# Mutating a nanobody against an EthD family reductase

The starting design was a 118-residue nanobody (VHH) modelled against an EthD family reductase from a Thermoproteota archaeon. It sat across a helical stretch of the target, the loop that follows and a neighbouring strand.

Target sequence: MYKIFVIYPKPSNVQSFDEHYEKVHIELVKRLPKLKKLRINKIIGTPTGEAEYYLIAELLFDSKQDLETALNSKEMKEAARDAMKISEGKMKVFFAEEYEKV

Starting nanobody: QVQLQESGGGLVQPGGSLRLSCIASGRTSSLHNLGWFRQVPGKERTFVSGISTLFDVTYYVNSVKGRFTISRDRAKNTVYLQMNSLKPEDTAVYYCAASELNSSNEYWGQGTQVTVSS

Predicted structure:
Amino acid sequence: MYKIFVIYPKPSNVQSFDEHYEKVHIELVKRLPKLKKLRINKIIGTPTGEAEYYLIAELLFDSKQDLETALNSKEMKEAARDAMKISEGKMKVFFAEEYEKV
Amino acid sequence: QVQLQESGGGLVQPGGSLRLSCIASGRTSSLHNLGWFRQVPGKERTFVSGISTLFDVTYYVNSVKGRFTISRDRAKNTVYLQMNSLKPEDTAVYYCAASELNSSNEYWGQGTQVTVSS
């Protein structure tokens, strides 16, 4: 599968961030075309203590083409605008191909 | 390896306008998040407006929405902040900021003073 990682820095107000993410942002992400799954990872720390990043979202797609379709969609523009709001313009974005080993 | 230089600050009356410019130099092709922050003495630097070039969107904090416009001239590697209907509460040092898409690198200008006073 292919994915978009969206990485959020620790917000100024964690409670406000969490409430908005759950009530508003997730609903915007669910509207993305071709999205198969959304995984949400709250970072609980690092080996040396607190993390500078707070949340990693994984947006999963069946193919690279599906990822590109979503990336270029109007729905993505709305989700990205909201992400800029809650990340204060500091979110990081990566594209990845996922594979598993046993 | 990226340098940012602001200009265009100054003293203006309430209701007036200013246009800030931020010229980027160096290896600018990797820059993705471009924006403006402002700082009042004794307070933390706060986000004002930004451009995401990946998603082709702009964002404004509520206190400036409808009054400020952010834009970019890619050919000149310049980001602008057009500030209209200025209020005394807009008085601050304004900083240009840029970040790379896939790293922790952030770049900041030296700041330009904006003073709105009658």

CDR2 covered the helical side. Its Phe55 lay in a hydrophobic patch formed by target Leu71, Met76, Ala80, Met91 and Val93, while binder residues Asp56 to Tyr59 ran past target Lys77, Arg81, Met84 and Lys85. CDR3 followed the target strand from Lys92 to Phe94, largely through hydrogen bonds involving its backbone. Asn33 of CDR1 and the framework's Phe37 and Phe47 met the target loop from Glu88 to Met91. Numbering is sequential along each chain and follows no antibody scheme.

All structures and effects on binding were computed, not measured. Each candidate was made from, and compared with, the best design so far, called the template.

## F55Y

Versus the template, F55Y was predicted to bind worse. Binder Phe55 had touched target Leu71, Met76, Ala80, Met91 and Val93, whereas the tyrosine kept only Ala80 and picked up Met84. Binder Leu54 also lost target Val93, and new contacts from binder Tyr59 and Asn62 did not compensate. The greasy patch probably accommodated a hydroxyl poorly.

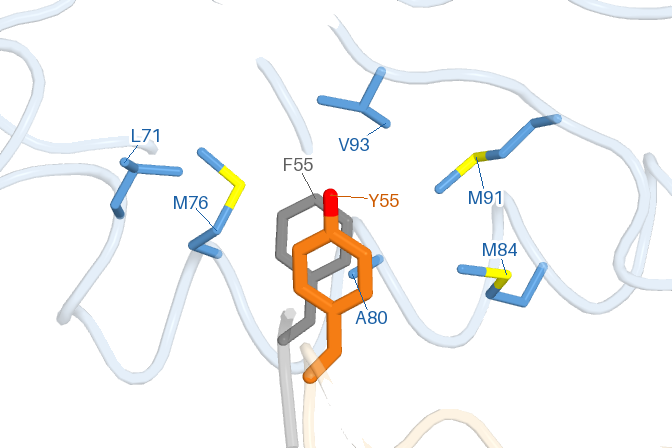
F55Y, with the old side chain in gray, the new in orange, and target Leu71, Met76, Ala80, Met84, Met91 and Val93 in blue. The close-ups each come from a single predicted structure, whose polar contacts are dashed; some don't hold up in repeat predictions, and the text doesn't count them.

## Y59L

The Y59L variant was predicted to be a far weaker binder than the template. Binder Tyr59 had rested against the long side chains of target Arg81, Met84 and Lys85. With leucine, the complex could not be placed reliably, so I can only infer that a short, branched side chain was a poor substitute for the ring.

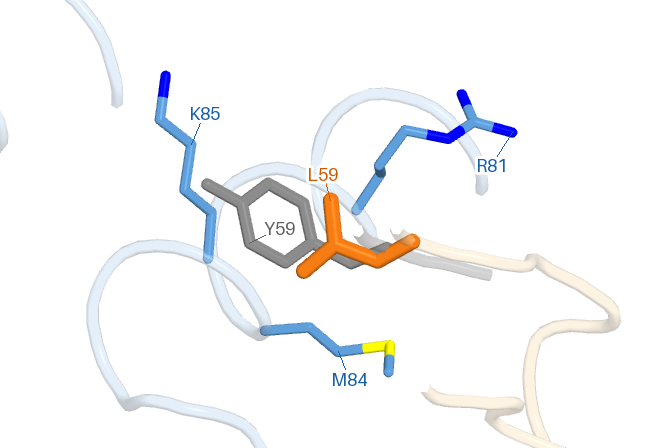
Y59L beside target Arg81, Met84 and Lys85.

## Y59F

Of the template and the Y59F variant, the better predicted binder was the template. Phenylalanine retained the ring that had faced target Arg81, Met84 and Lys85, yet gave no dependable binding geometry. The hydroxyl may have suited these charged surroundings, although no hydrogen bond to it had been identified.

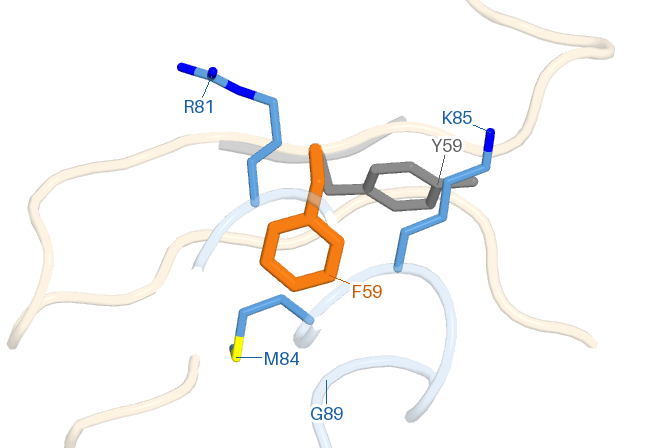
Y59F with target Arg81, Met84, Lys85 and Gly89.

## L101G

Compared with the template, L101G was predicted to bind about equally well, and it was not kept. Binder Leu101 had shared a main-chain hydrogen bond with target Val93. Glycine only grazed the strand, and binder Asn102 lost target Phe94. The leucine side chain seemed dispensable, though the contacts did not explain why these losses cost so little.

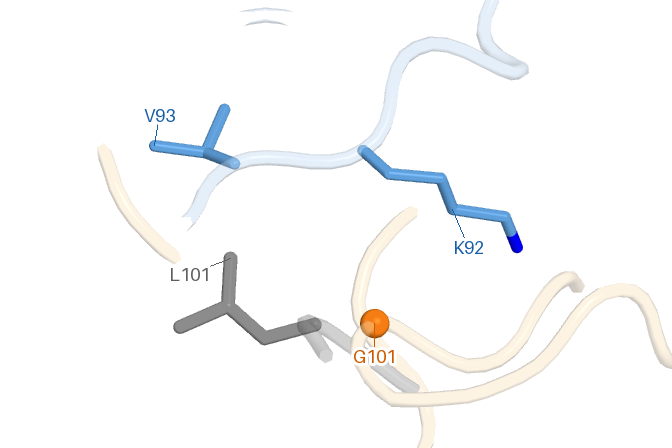
L101G next to target Lys92 and Val93.

## F55Q and V57Y

The variant carrying F55Q and V57Y was modelled as a far weaker binder than the template. Binder Phe55 had occupied the hydrophobic patch, and Val57 had lain against target Lys77, Ala80 and Arg81. No trustworthy arrangement emerged for the mutant. Either the polar amide or the bulky tyrosine could have been responsible.

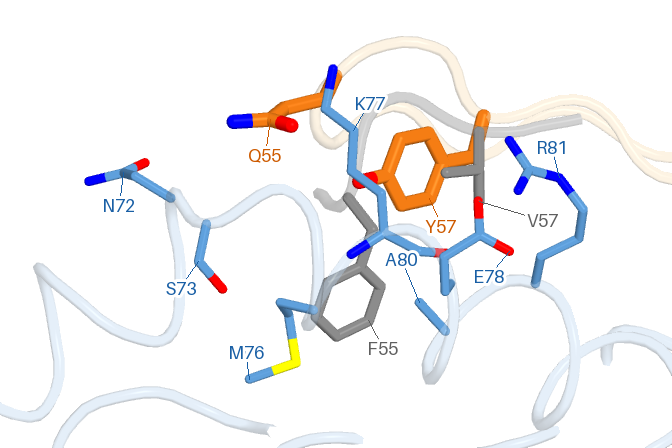
F55Q and V57Y laid onto the earlier design's pose, near target Met76, Lys77, Ala80 and Arg81.

## G50V

Between the template and G50V, the prediction favored the template. Binder Gly50 had scarcely reached target Met84. Valine touched both Met84 and Gly89, and binder Val57 gained Met84 too. The added contact brought no benefit, perhaps because a side chain here crowded the fit.

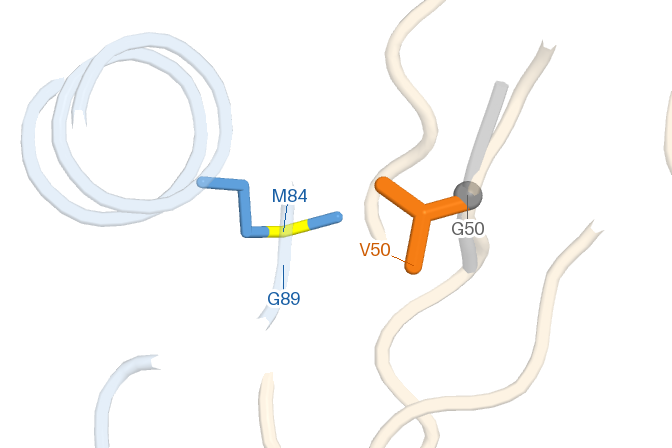
G50V facing target Met84 and Gly89.

## D56E

Against the template, D56E bound about equally well in the model and was not carried forward. Binder Asp56 had formed a salt bridge with target Lys77, which the longer glutamate hardly touched. That ion pair probably contributed little, as is common where water competes for the charges.

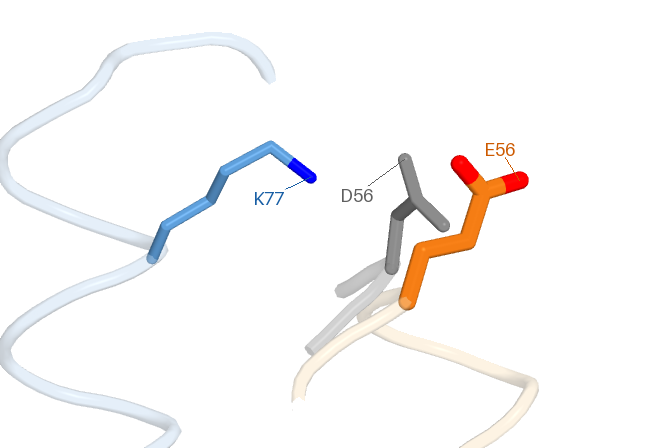
D56E beside target Lys77.

## Y59W

The Y59W variant was a far weaker predicted binder than the template. Tyrosine's fit against target Arg81, Met84 and Lys85 gave way to an uncertain placement of the nanobody. The indole may have been too large, and aromatic character alone was evidently insufficient.

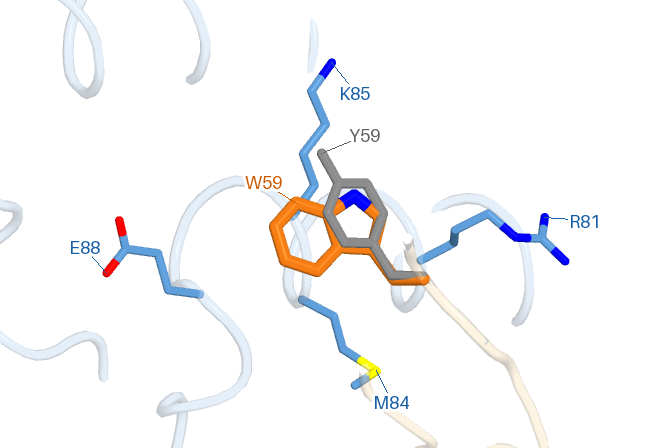
Y59W among target Arg81, Met84, Lys85 and Glu88.

## N33Y and L54Y

Of the template and the variant with N33Y and L54Y, the template was expected to bind better. Binder residue 33 traded hydrogen bonds to the backbone of target Gly89 and Met91 for packing against Met84 and Met91. Binder Tyr54 kept target Phe95 but lost Val93, and binder Phe55 lost target Leu71. Either the missing hydrogen bonds or the disturbed packing could explain the decline.

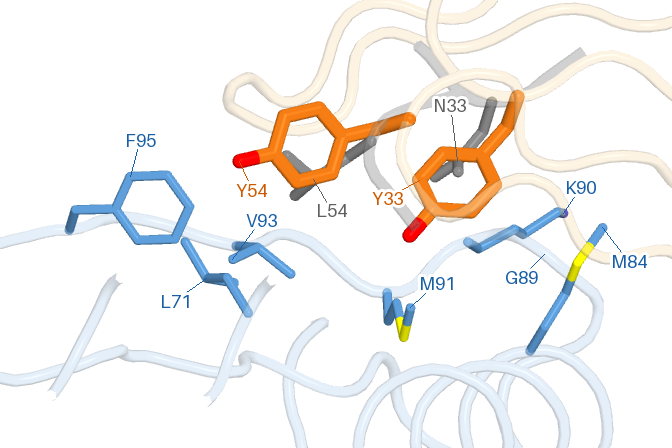
N33Y and L54Y with target residues including Met84, Gly89, Met91, Val93 and Phe95.

## F55D

Versus the template, F55D was predicted to bind far worse. The ring that had sat among target Leu71, Met76, Ala80, Met91 and Val93 was gone, and no reliable complex formed. Burying a carboxylate among nonpolar groups is costly, which would fit the poor showing of the other polar replacements here.

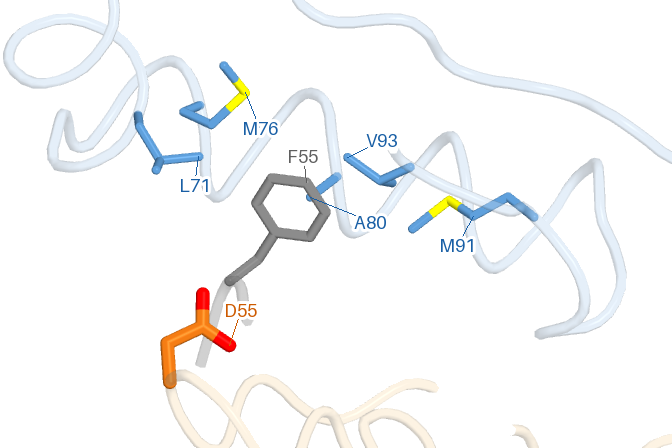
F55D laid onto the earlier design's pose, with target Leu71, Met76, Ala80, Met91 and Val93.

## G50W and S103Y

The variant with G50W and S103Y was computed to be a far weaker binder than the template. Binder Gly50 had just brushed target Met84, and binder Ser103 had made a backbone hydrogen bond to target Lys92. The mutant could not be positioned with confidence. Crowding at position 50 would agree with G50V, but the two mutations were not separated.

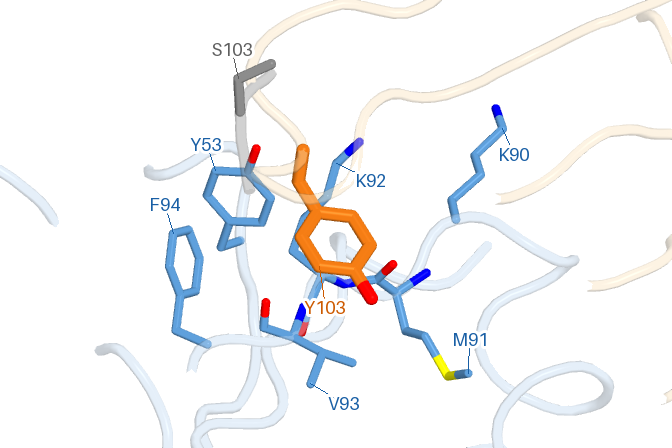
S103Y laid onto the earlier design's pose, near target Tyr53 and Lys90 to Phe94.

## D56Q

Of the template and D56Q, neither was the better predicted binder, so the template stayed. The salt bridge to target Lys77 was replaced by a backbone hydrogen bond to the same residue. Together with D56E, this suggested that binder position 56 needed neither the ion pair nor the charge.

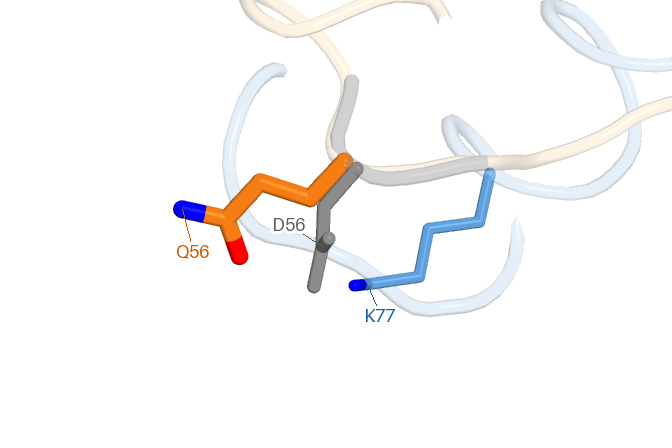
D56Q next to target Lys77.

## N102S

Relative to the template, N102S was predicted to bind better, and it became the new template. Serine lay against target Phe94, just as asparagine had. Elsewhere, binder Asn33 gained target Met84 and binder Tyr59 gained target Gly89. The smaller residue may have let the nanobody settle differently, since the local contact alone did not explain the gain.

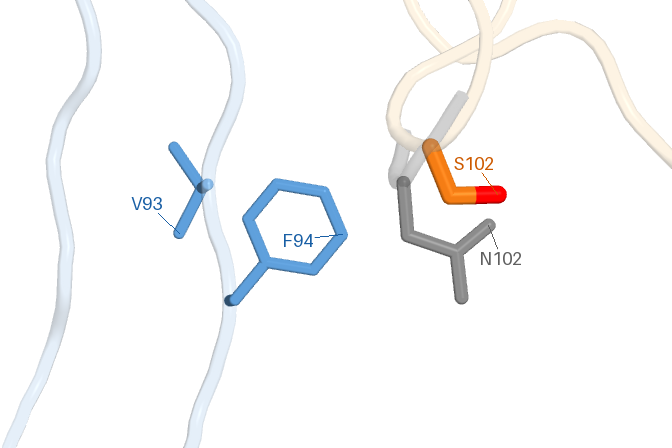
N102S beside target Val93 and Phe94.

## V57W

The V57W variant was predicted to be a far weaker binder than the template. Binder Val57 had nestled against target Lys77 and Arg81, whereas tryptophan left the binding geometry unresolved. The helical surface probably had no room for a large ring, a reading consistent with the earlier candidate containing V57Y.

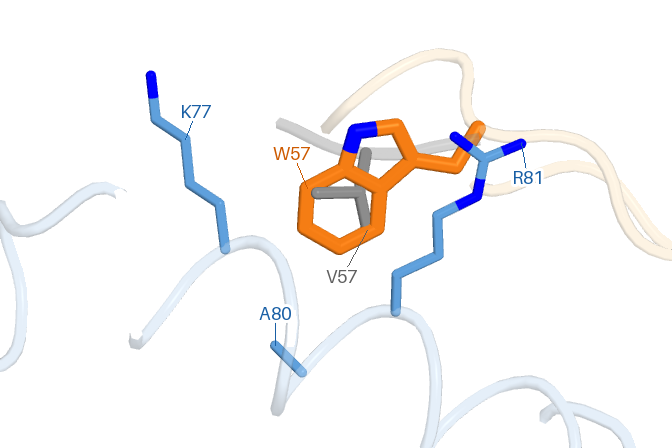
V57W against target Lys77, Ala80 and Arg81.

## S103T

Between the template and S103T, the prediction favored neither, and serine was retained. Threonine preserved the backbone hydrogen bond to target Lys92, as a conservative change well might. New contacts from binder Asn33 to target Gly89 and from binder Glu106 to target Lys90 brought no clear advantage.

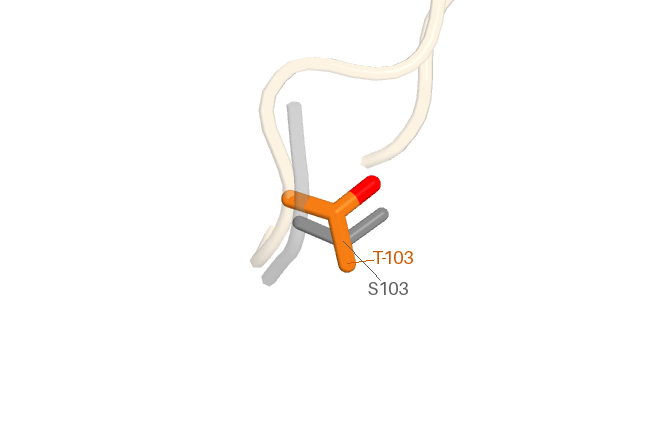
S103T, with no target residue close enough to be drawn.

## Y59P

Versus the template, Y59P bound worse in the model. Proline kept target Met84 and Lys85 but lost Gly89. Binder Thr58 also lost its backbone hydrogen bond to target Arg81, possibly because proline constrained the main chain, while binder Asn62 gained a hydrogen bond to target Lys85. The contacts left unclear why leucine and tryptophan had cost more on the earlier template.

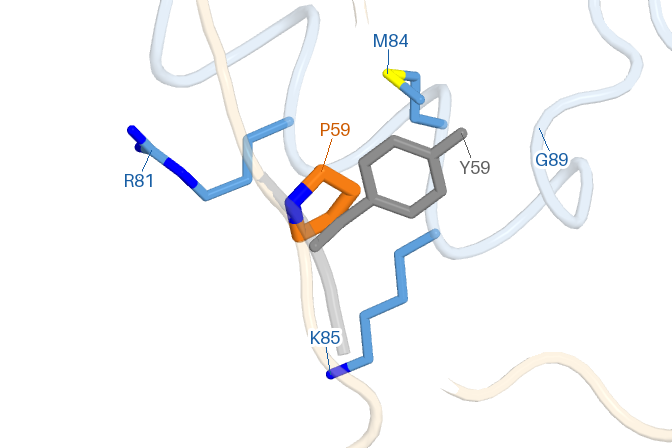
Y59P with target Arg81, Met84, Lys85 and Gly89.

## S99F

The S99F variant was a far stronger predicted binder than the template and replaced it, carrying N102S along. Binder Ser99 had hydrogen-bonded to the backbone of target Gly89, whereas phenylalanine lay against Gly89 and Lys90. A flat ring can cover the exposed backbone of a glycine and the aliphatic stem of a lysine, which probably outweighed the lost bond.

Other contacts shifted too. Target Met84 exchanged binder Asn33 and Ser52 for Phe47, binder Tyr59 regained target Arg81, and binder Phe55 lost target Met91.

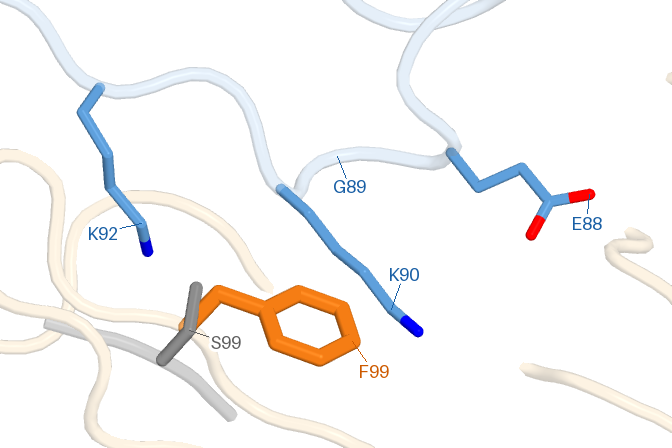
S99F near target Glu88, Gly89, Lys90 and Lys92.

## G50A and E106D

Of the template and the variant with G50A and E106D, the better predicted binder was the template. Binder Glu106 had packed against target Lys90 and formed a salt bridge with it, but the shorter aspartate merely brushed target Lys92. Binder Ala50, like glycine, made only glancing contact. Binder Phe37 gained target Lys90, and binder Ser52 replaced Phe47 on target Met84. Lost reach at 106 or crowding at 50 could each have been the cause.

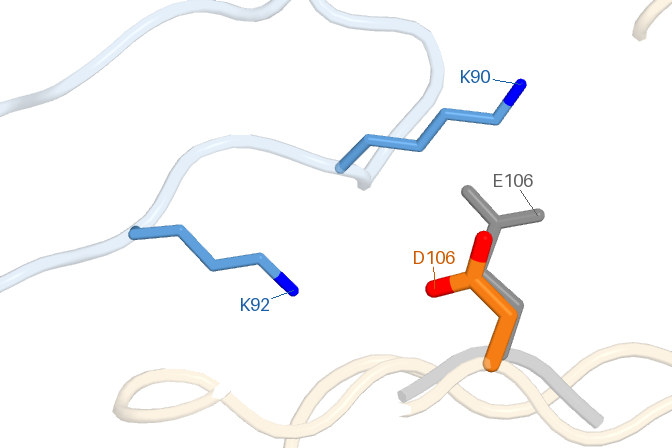
E106D with target Lys90 and Lys92.

## L54F and S104P

Against the template, L54F with S104P was predicted to bind better, and both mutations were kept. Binder Leu54 had no persistent target contact in this template, whereas phenylalanine reached the hydrophobic target residues Leu71 and Phe95. Binder Pro104, like serine, only skimmed target Tyr53 and Lys92. Binder Phe55 regained target Met91, and target Met84 exchanged binder Phe47 and Tyr59 for Ser52. The new ring offered a visible explanation, but proline may have stiffened CDR3, and neither was tested alone.

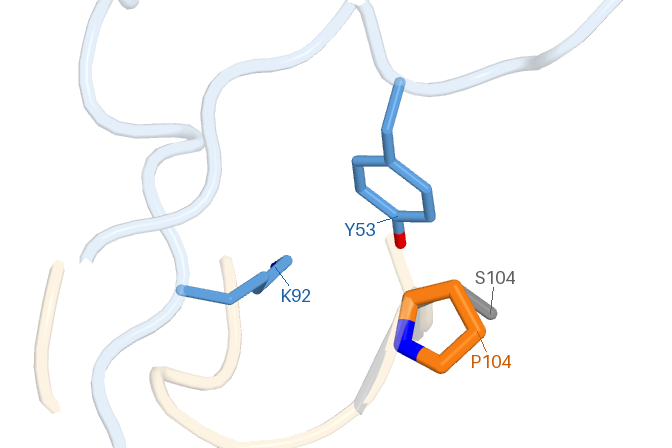
S104P near target Tyr53 and Lys92.

## The final design: L54F, S99F, N102S and S104P

This last template was the best design overall. It was predicted to bind far better than the start, and its interface was modelled with confidence.

Final nanobody: QVQLQESGGGLVQPGGSLRLSCIASGRTSSLHNLGWFRQVPGKERTFVSGISTFFDVTYYVNSVKGRFTISRDRAKNTVYLQMNSLKPEDTAVYYCAAFELSSPNEYWGQGTQVTVSS

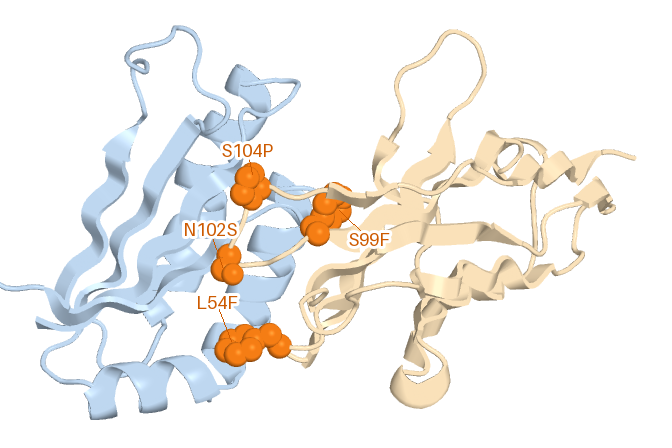
The whole final complex, with the target pale blue, the binder pale orange and the side chains that differ from the start as orange spheres.

## What this target wants from a binder

The predictions favored aromatic packing in two places. One was the target's hydrophobic patch, where binder Phe55 covered target Met76, Ala80, Met91 and Val93, and binder Phe54, introduced together with Pro104, reached target Leu71 and Phe95. The other was the target loop at Gly89 and Lys90, where binder Phe99 gave the largest predicted gain.

Along the helical side, the predictions favored a compact Val57 on the binder, and Tyr59 over every replacement tried. Along the strand, binder residues 100, 101 and 103 supplied backbone hydrogen bonds, and serine was preferred to asparagine at 102. Binder Asn33, bonded to the target loop's backbone, and Glu106, paired with target Lys90, seemed worth retaining, though each was changed only alongside another mutation. Positions 56, 101 and 103 tolerated the substitutions tried.

The predictions disfavored polar or charged groups at binder position 55, large rings at 57 and added bulk at Gly50. Extra contacts alone were no guarantee of better predicted binding, and new rings appeared in improved designs only where they met nonpolar surface and seemed to have room to lie against it.